# Mutating a nanobody against rice germin-like protein 8-14

## The starting design

The starting design was a nanobody modelled against germin-like protein 8-14 from Oryza sativa subsp. japonica.

Target sequence: LTQDFCVADLTCSDTPAGYPCKASVGAGDFAYHGLAAAGNTSNLIKAAVTPAFVGQFPGVNGLGISAARLDIAVGGVVPLHTHPAASELLFVTQGTVAAGFITSSSNTVYTRTLYAGDIMVFPQGLLHYQYNAGQSAAVALVAFSGPNPGLQITDYALFANNLPSAIVEKVTFLDDAQVKKLKSVLGGSG

Starting nanobody: EVQLVESGGGLVQPGRSLTLSCAASGFTIKNLELGWYRQAPGKQRELVAAIHAKITGYADSVKGRFTISRDNAKNSIYLQMNSLRPEDTALYYCAAQEYGINLWYWGQGTQVTVSS

In silico complex, binder last:
């Protein structure tokens, strides 16, 4: 930015350079209260990511950051995924988070158990996960190095779309029956 | 407009059955997690059943009695409620989310009352 800020005008379409700026701003444009409440972890993965991306928090537009709140119930998991458009910094505020990422250079898995006060980074584009193997609800603040990190979930990418089964078979070494079963369970086709 | 519209609620006697329906419009449910939630007066909203593709999950209080299902062609989900009990009395909501993202689409709810 060539000026201090560019609060997103969400009445306009997003562009590769970000949203256009609002003509007039107030102090409230630079604060977001939507992360104060716990996310609803009463779901199949027992985890909830509450976004504070540019679409919810227009004040971050053009600043190279965004945020989210992560809630993970006991036994909940944020499955293996990537953020194509940002690196992620996770700060555990409550409970215990077991997390890890997989490197692109050597396919090495780095894991850590994080307690309240601990931080971990997940480099842009790398596969990573968060899991609560502890005894109580876990909460973390997440910061991203962009306005919207994007999301691609690994099992969803393989089995929850119309990627041809023949391709999936060739790359996973699963047989046709196995691939078709996983696609049926996860809602894919092909 | 994105909408979820519940139907099928009503007054029923204990031990009877009821089927709730939820029709989605303005978006497709195919790739979403959908669920039924309920809220009795003075209580917190609770998960009853959830479905993502063919993966299902149920609250312990309804396991074996309730069944969630989906019909992607009709862009709808259903809740079959058997062996109803007075404690099942609540306002039942249909809800949808993208895979763990705490941005929810909620219906307005349909009342289920189980009483003699």
């Amino acid at each position: 930015l060539t000026q201090d800020f560019c609060v997103a005008d969400l009445t306009c379409s997003d562009t590769p350079a970000g949203y256009p700026c609002k003509a007039s701003v107030g102090a409230g444009d630079f604060a977001y209260h939507g992360l104060a409440a716990a996310g609803n972890t009463s779901n199949l993965i027992k985890a909830a990511v509450t976004p504070a991306f540019v679409g919810q928090f227009p004040g971050v537009n053009g600043l190279g950051i965004s945020a989210a709140r992560l809630d993970i119930a006991v036994g909940g998991v944020v499955p293996l995924h990537t953020h194509p458009a940002a690196s992620e910094l996770l700060f555990v505020t409550q409970g215990t988070v077991a997390a890890g990422f997989i490197t692109s250079s050597s396919n090495t898995v780095y894991t850590r158990t994080l307690y309240a006060g601990d931080i971990m980074v997940f480099p842009q584009g790398l596969l990573h996960y968060q899991y609560n193997a502890g005894q109580s609800a876990a909460v973390a603040l997440v910061a991203f190095s962009g306005p919207n990190p994007g999301l691609q979930i690994t099992d969803y990418a393989l089995f929850a779309n119309n990627l041809p089964s023949a391709i999936v078979e060739k790359v996973t070494f699963l047989d046709d029956a196995q691939v078709k079963k996983l696609k049926s369970v996860l809602g894919g086709s092909g | 407009e994105v909408q979820l519209v519940e139907s099928g609620g009503g007054l029923v006697q204990p031990g009877r059955s009821l089927t709730l329906s939820c029709a989605a419009s303005g978006f497709t449910i195919k790739n979403l997690e959908l669920g039924w939630y309920r809220q009795a007066p003075g209580k917190q909203r609770e998960l009853v059943a959830a479905i993502h593709a063919k993966i299902t999950g149920y609250a312990d209080s309804v396991k074996g009695r309730f069944t969630i299902s989906r019909d992607n062609a009709k862009n709808s989900i259903y809740l079959q409620m058997n062996s109803l009990r007075p404690e099942d009395t609540a306002l039942y909501y249909c809800a949808a989310q993208e895979y763990g993202i705490n941005l929810w689409y909620w219906g307005q709810g349909t009342q289920v009352t189980v009483s003699s």

All structures and binding outcomes were computed, from a model's assessment of the predicted interface, rather than measured. Numbering is sequential along each chain and follows no antibody scheme.

The binder's CDR3 lay along a target strand, where its G100 and N102 formed backbone hydrogen bonds with target V49. Binder E33, in CDR1, and framework residues Y37 and L47 met the target loop spanning S42 to L44. CDR2 reached the target's helical residues Y156 and S184 to L186.

## Round 1: G57A, Q97N and L103D

G57A, Q97N and L103D roughly matched the starting design in silico and were not kept. The binder lost its hydrogen bond from position 97 to target N43 and its nonpolar contact from 103 to target P51, while position 57 still only grazed target L44. New contacts, including a hydrogen bond from binder Y37 to target N40, may have compensated.

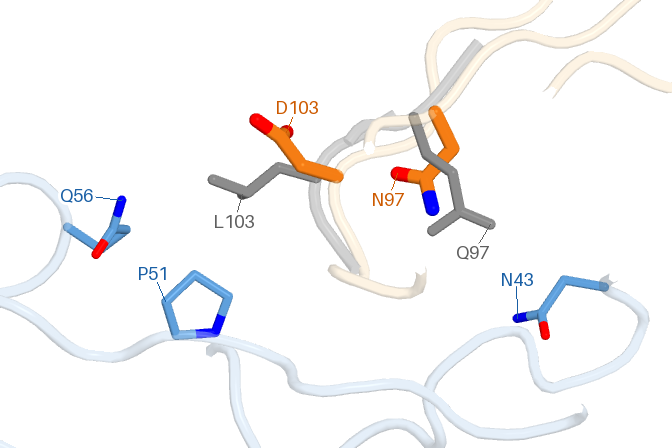
L103D and Q97N are shown with old side chains in gray, new ones in orange, and target N43, P51 and Q56 in blue. In every panel, a dashed line is a polar contact in that particular model; the text counts only contacts that most of the models share.

## Round 2: Q97N and Y99I

With Q97N and Y99I, the design outperformed the start in silico and became the running best. In CDR3, Y99 had rested against target I153, whereas isoleucine met I45 and Y156, plausibly a better hydrophobic fit. The binder again exchanged its bond to target N43 for one from Y37 to target N40. Neither mutation was tested alone.

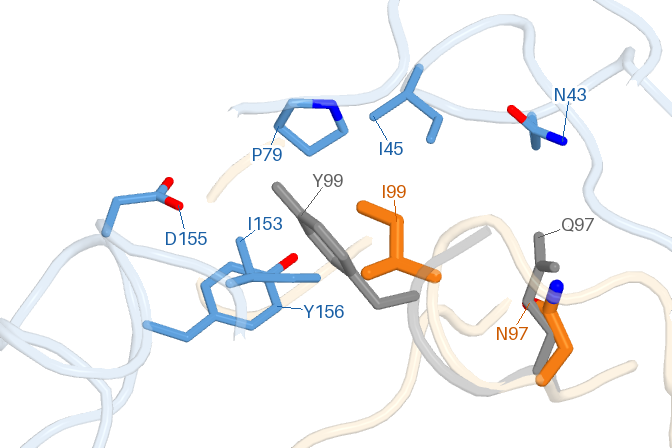
Y99I and Q97N appear with target N43, I45, I153 and Y156.

## Round 3: H52W, G100L and I101L

The combination of H52W, G100L and I101L outperformed the running best in silico and was carried forward. In CDR2, tryptophan gave up histidine's hydrogen bond to target Y156 but lay against both Y156 and L186. Binder L100 kept the backbone bond and added contacts with target I45, V49, V78 and L151, while position 101 shifted from target P51 to V49. Broader nonpolar burial may have helped, though the credit could not be divided.

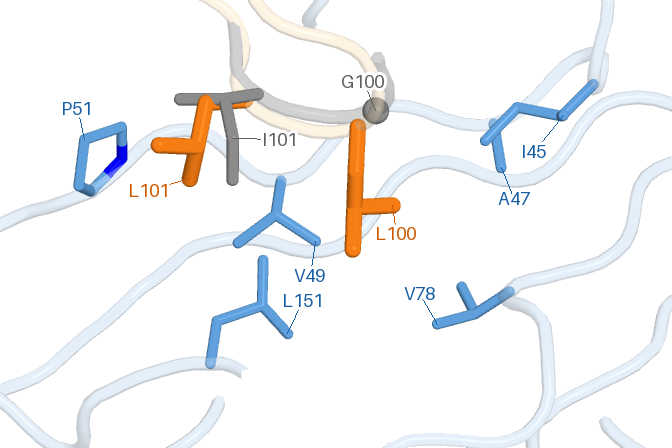
G100L and I101L are drawn with target I45, V49, P51, V78 and L151.

## Round 4: N31V and I99M

N31V and I99M underperformed the running best in silico and were dropped. Binder V31, in CDR1, gained contact with target Y156, and binder M99 reached beyond target I45 to L44 and Y156. Binder Y37 lost its hydrogen bond to target N40, but the contacts offered no clear explanation.

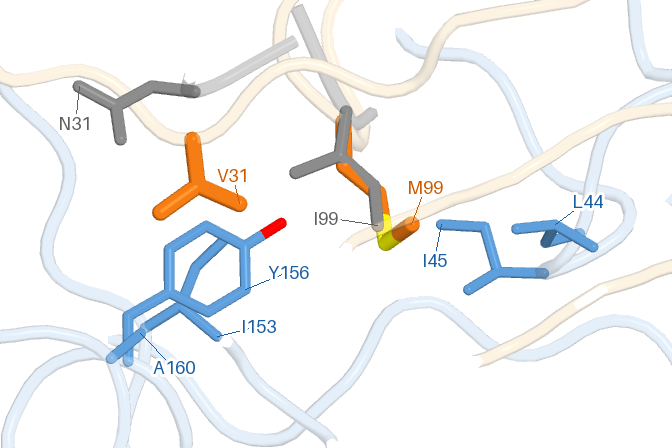
I99M and N31V appear beside target L44, I45 and Y156.

## Round 5: W52Y and L103W

A variant carrying W52Y and L103W came out about level in silico, leaving the running best unchanged. The smaller ring at binder position 52 retained target Y156 but lost L186, while the larger side chain at 103 reached target Q56 as well as P51. These changes may have cancelled, or each may have mattered little.

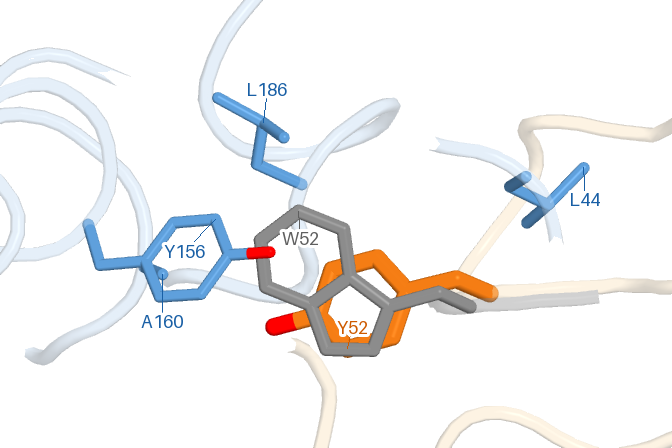
W52Y is shown with target L44, Y156, A160 and L186.

## Round 6: W52Y, A53G and L100G

Together, W52Y, A53G and L100G underperformed the running best in silico and were set aside. All three shrank binder side chains. Positions 52 and 53 lost close contact with target L186, and position 100 left its hydrophobic patch, keeping only the backbone bond to target V49. The accumulated loss may have mattered more than any single mutation.

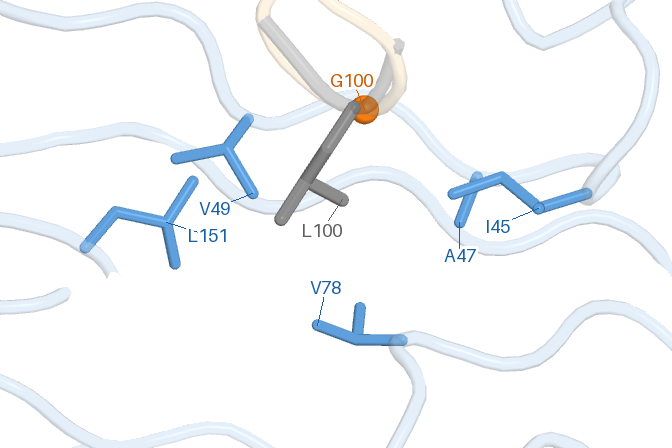
L100G is drawn with target I45, V49, V78 and L151.

## Round 7: L34M, A53G and W104Y

L34M, A53G and W104Y slightly outperformed the running best in silico, and all were kept. Tyrosine at binder position 104 preserved tryptophan's contact with target N40 and added a hydrogen bond, a plausible benefit beside a polar amide. Binder G53 only brushed target L186, where alanine had sat closely, and neither residue at CDR1 position 34 engaged the target consistently.

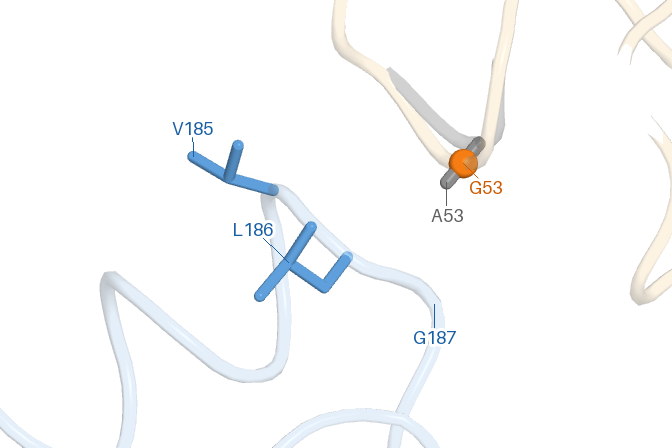
A53G appears with target V185, L186 and G187.

## Round 8: E33Q, W52Q and I99V

With E33Q, W52Q and I99V, the design underperformed in silico, so the running best stood. Binder Q33 preserved the hydrogen bond to the backbone of target L44. Binder Q52 bonded to target Y156 but lost L186, and binder V99 traded target I45 for I153 and Y156. The backbone bond from binder N31 to target Y156 also disappeared. Replacing an aromatic ring with an amide on this nonpolar surface was one possible cost.

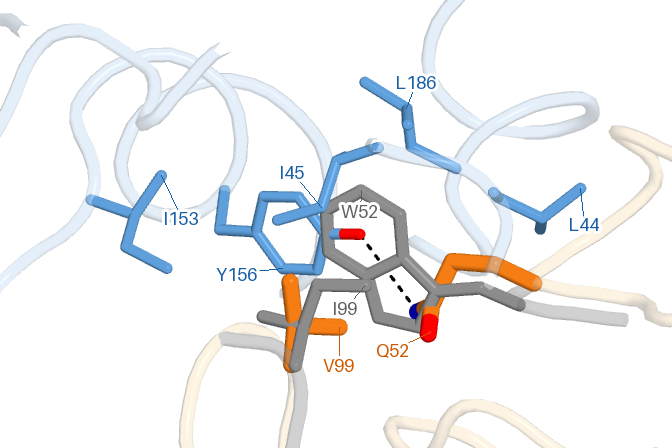
W52Q and I99V are shown with target I45, I153, Y156 and L186.

## Round 9: N97H and L100G

The pair N97H and L100G narrowly outperformed the running best in silico and replaced it. Binder H97 skimmed target N43, where asparagine had made no lasting contact. Restoring binder G100 removed leucine's hydrophobic contacts but preserved the backbone bond to target V49, and binder L101 gained contact with target P51. The side chain at 100 thus seemed dispensable here, although the small gain had no obvious source.

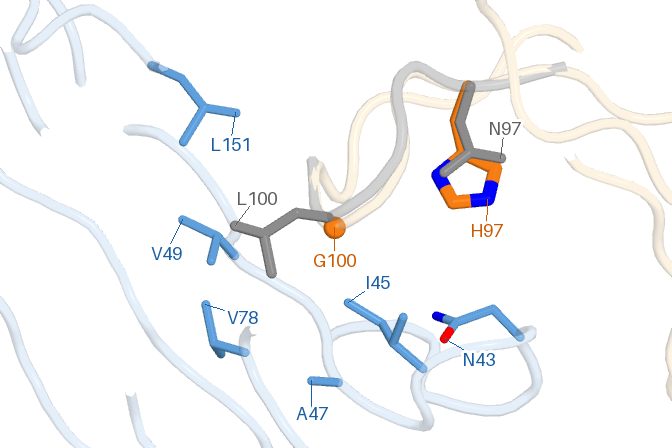
L100G and N97H appear with target N43, I45, V49, V78 and L151.

## Round 10: K54Q and T56W

K54Q and T56W, both in CDR2, underperformed the running best in silico and were discarded. Glutamine kept the backbone bond to target V185 but lost lysine's hydrogen bond to target S184, which may explain the decline. Tryptophan added bulk yet, like threonine, scarcely reached target L44.

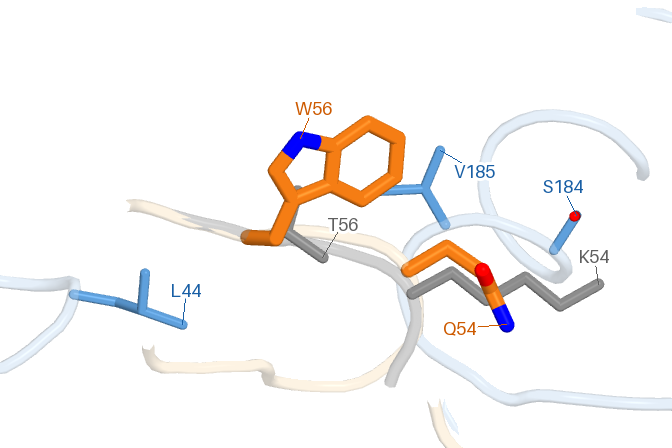
K54Q and T56W are drawn beside target L44, S184 and V185.

## Round 11: E33W and Y104Q

The design with E33W and Y104Q underperformed the running best by a wide margin in silico and was dropped. It could not be placed reliably on the target, so its contacts were unknown. Binder E33 had bonded to the backbone of target L44, and binder Y104 to target N40. A bulky ring at 33 may have crowded this loop, though both of its partners changed at once.

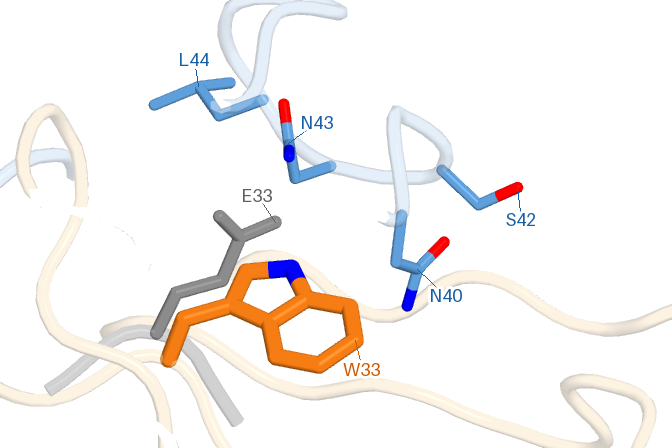
E33W is shown with target N40, S42, N43 and L44.

## Round 12: E33S and A50R

E33S and A50R greatly underperformed in silico, and the running best remained. The predicted arrangement was too uncertain to interpret. Both original binder residues had rested against target L44. Serine may have been too short to replace glutamate's hydrogen bond, and arginine too large and charged for alanine's place in CDR2.

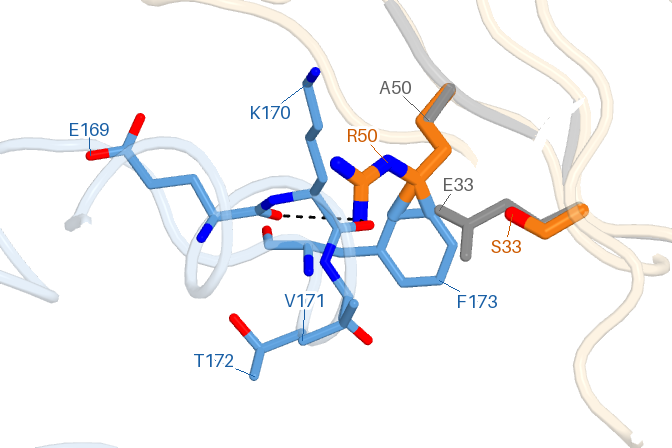
A50R and E33S appear near target E169 to F173, with the old binder laid onto the new pose.

## Round 13: I55N and I99M

Carrying I55N and I99M, the design heavily underperformed the running best in silico and was not kept. No dependable binding geometry emerged. The binder's isoleucines had covered target V185 and I45, respectively. Since M99 had allowed a defined interface in round 4, the polar residue at 55 was a reasonable suspect, although that earlier variant had also underperformed.

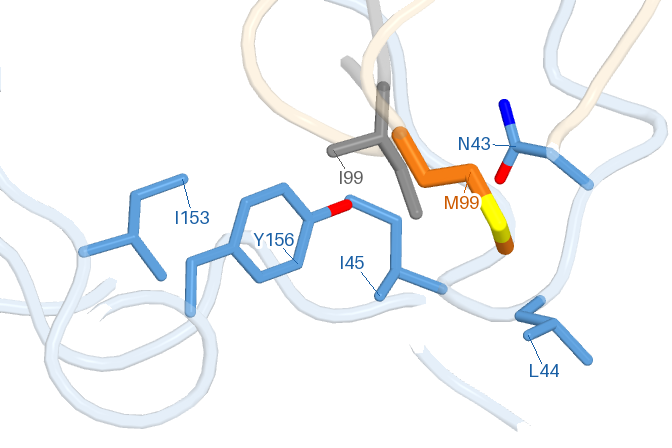
I99M is drawn with target L44, I45, I153 and Y156.

## Round 14: N31Y, E33L and W52Y

N31Y, E33L and W52Y underperformed the running best severely in silico and were set aside. The binder's placement was unresolved. Its Y52 had been tolerated in round 5, which pointed toward the CDR1 mutations. Leucine's side chain could not reproduce glutamate's hydrogen bond to target L44, and a ring at binder position 31 might have disturbed the backbone bond to target Y156.

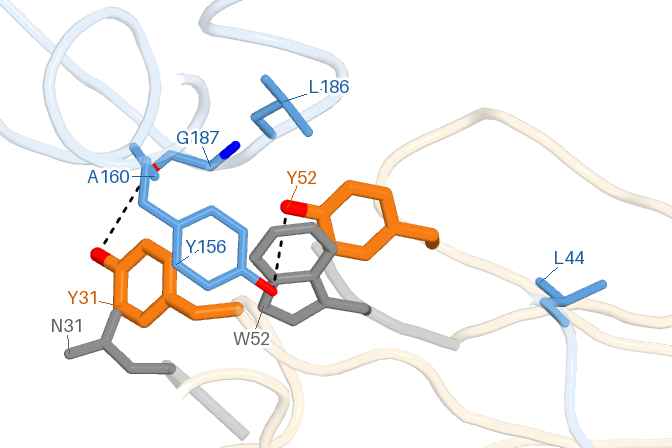
W52Y and N31Y appear with target L44, Y156, A160 and L186.

## Round 15: W52F and L103D

W52F and L103D performed about on a par with the running best in silico and were not adopted. Like tryptophan, phenylalanine contacted target Y156 and L186, suggesting that a smaller aromatic ring sufficed. Binder positions 101 and 103 lost target P51, and binder Y37 lost its bond to target N40. Gains elsewhere, including a bond from binder Y104 to the backbone of target N40, may have offset this.

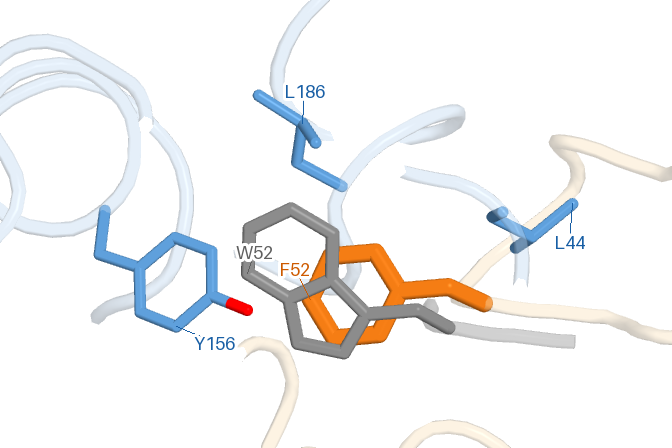
W52F is shown beside target L44, Y156 and L186.

## Round 16: I51L and G100I

With I51L and G100I, the design underperformed the running best by a large margin in silico and was discarded. The modelled complex was unreliable. Binder I51 had only grazed target L44, while binder G100 had bonded to the target strand. Leucine had fitted at 100, so size alone was an unlikely cause. Isoleucine's branching near the backbone may have interfered, or L51 may have shifted CDR2.

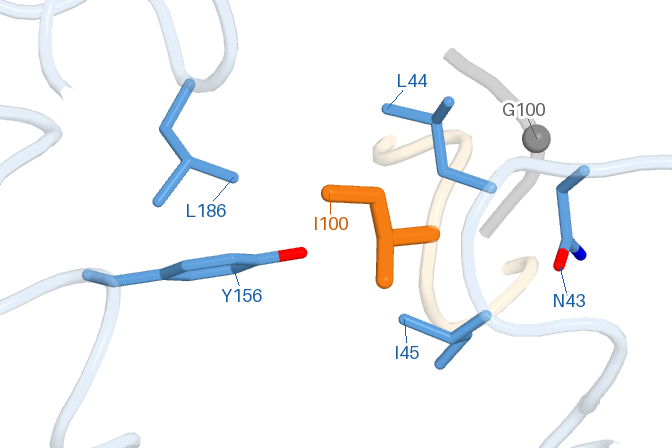
G100I appears with target N43, L44, I45, Y156 and L186, with the old binder superimposed on the new pose.

## The final design

The best design overall came from round 9. It carried L34M, H52W, A53G, Q97H, Y99I, I101L and W104Y, far outperformed the start in silico, and had a confidently predicted interface.

Final nanobody: EVQLVESGGGLVQPGRSLTLSCAASGFTIKNLEMGWYRQAPGKQRELVAAIWGKITGYADSVKGRFTISRDNAKNSIYLQMNSLRPEDTALYYCAAHEIGLNLYYWGQGTQVTVSS

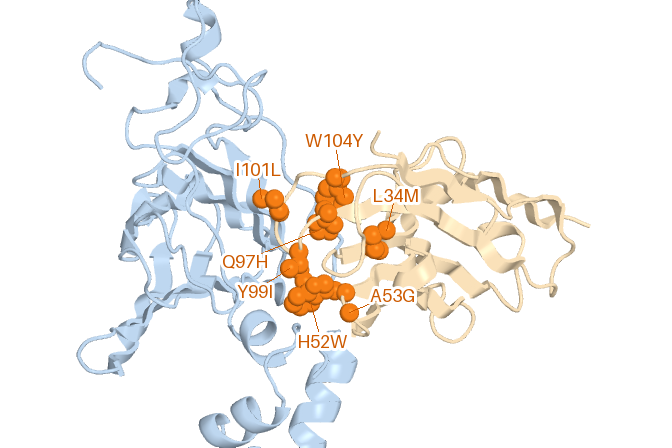
The whole final complex is shown with the target in pale blue, the binder in pale orange, and side chains that differ from the start as orange spheres.

## What this target wants from a binder

The predictions favored a CDR3 whose backbone paired with target V49 through positions 100 and 102. Glycine or leucine served at 100, while the extensively engaged N102 was never varied. Nonpolar target surfaces were best matched by isoleucine at binder position 99 against I45, isoleucine at 55 against V185, and an aromatic ring at 52 against Y156.

The favored polar partners were binder E33 for the backbone of target L44, binder K54 for target S184 and, more tentatively, binder Y104 for target N40. Binder position 103 tolerated very different side chains.

The predictions argued against bulky nonpolar or very short residues at binder position 33, arginine at 50, asparagine at 55, methionine at 99 and isoleucine at 100. Each was tried only alongside other mutations, so these cautions remained inferences.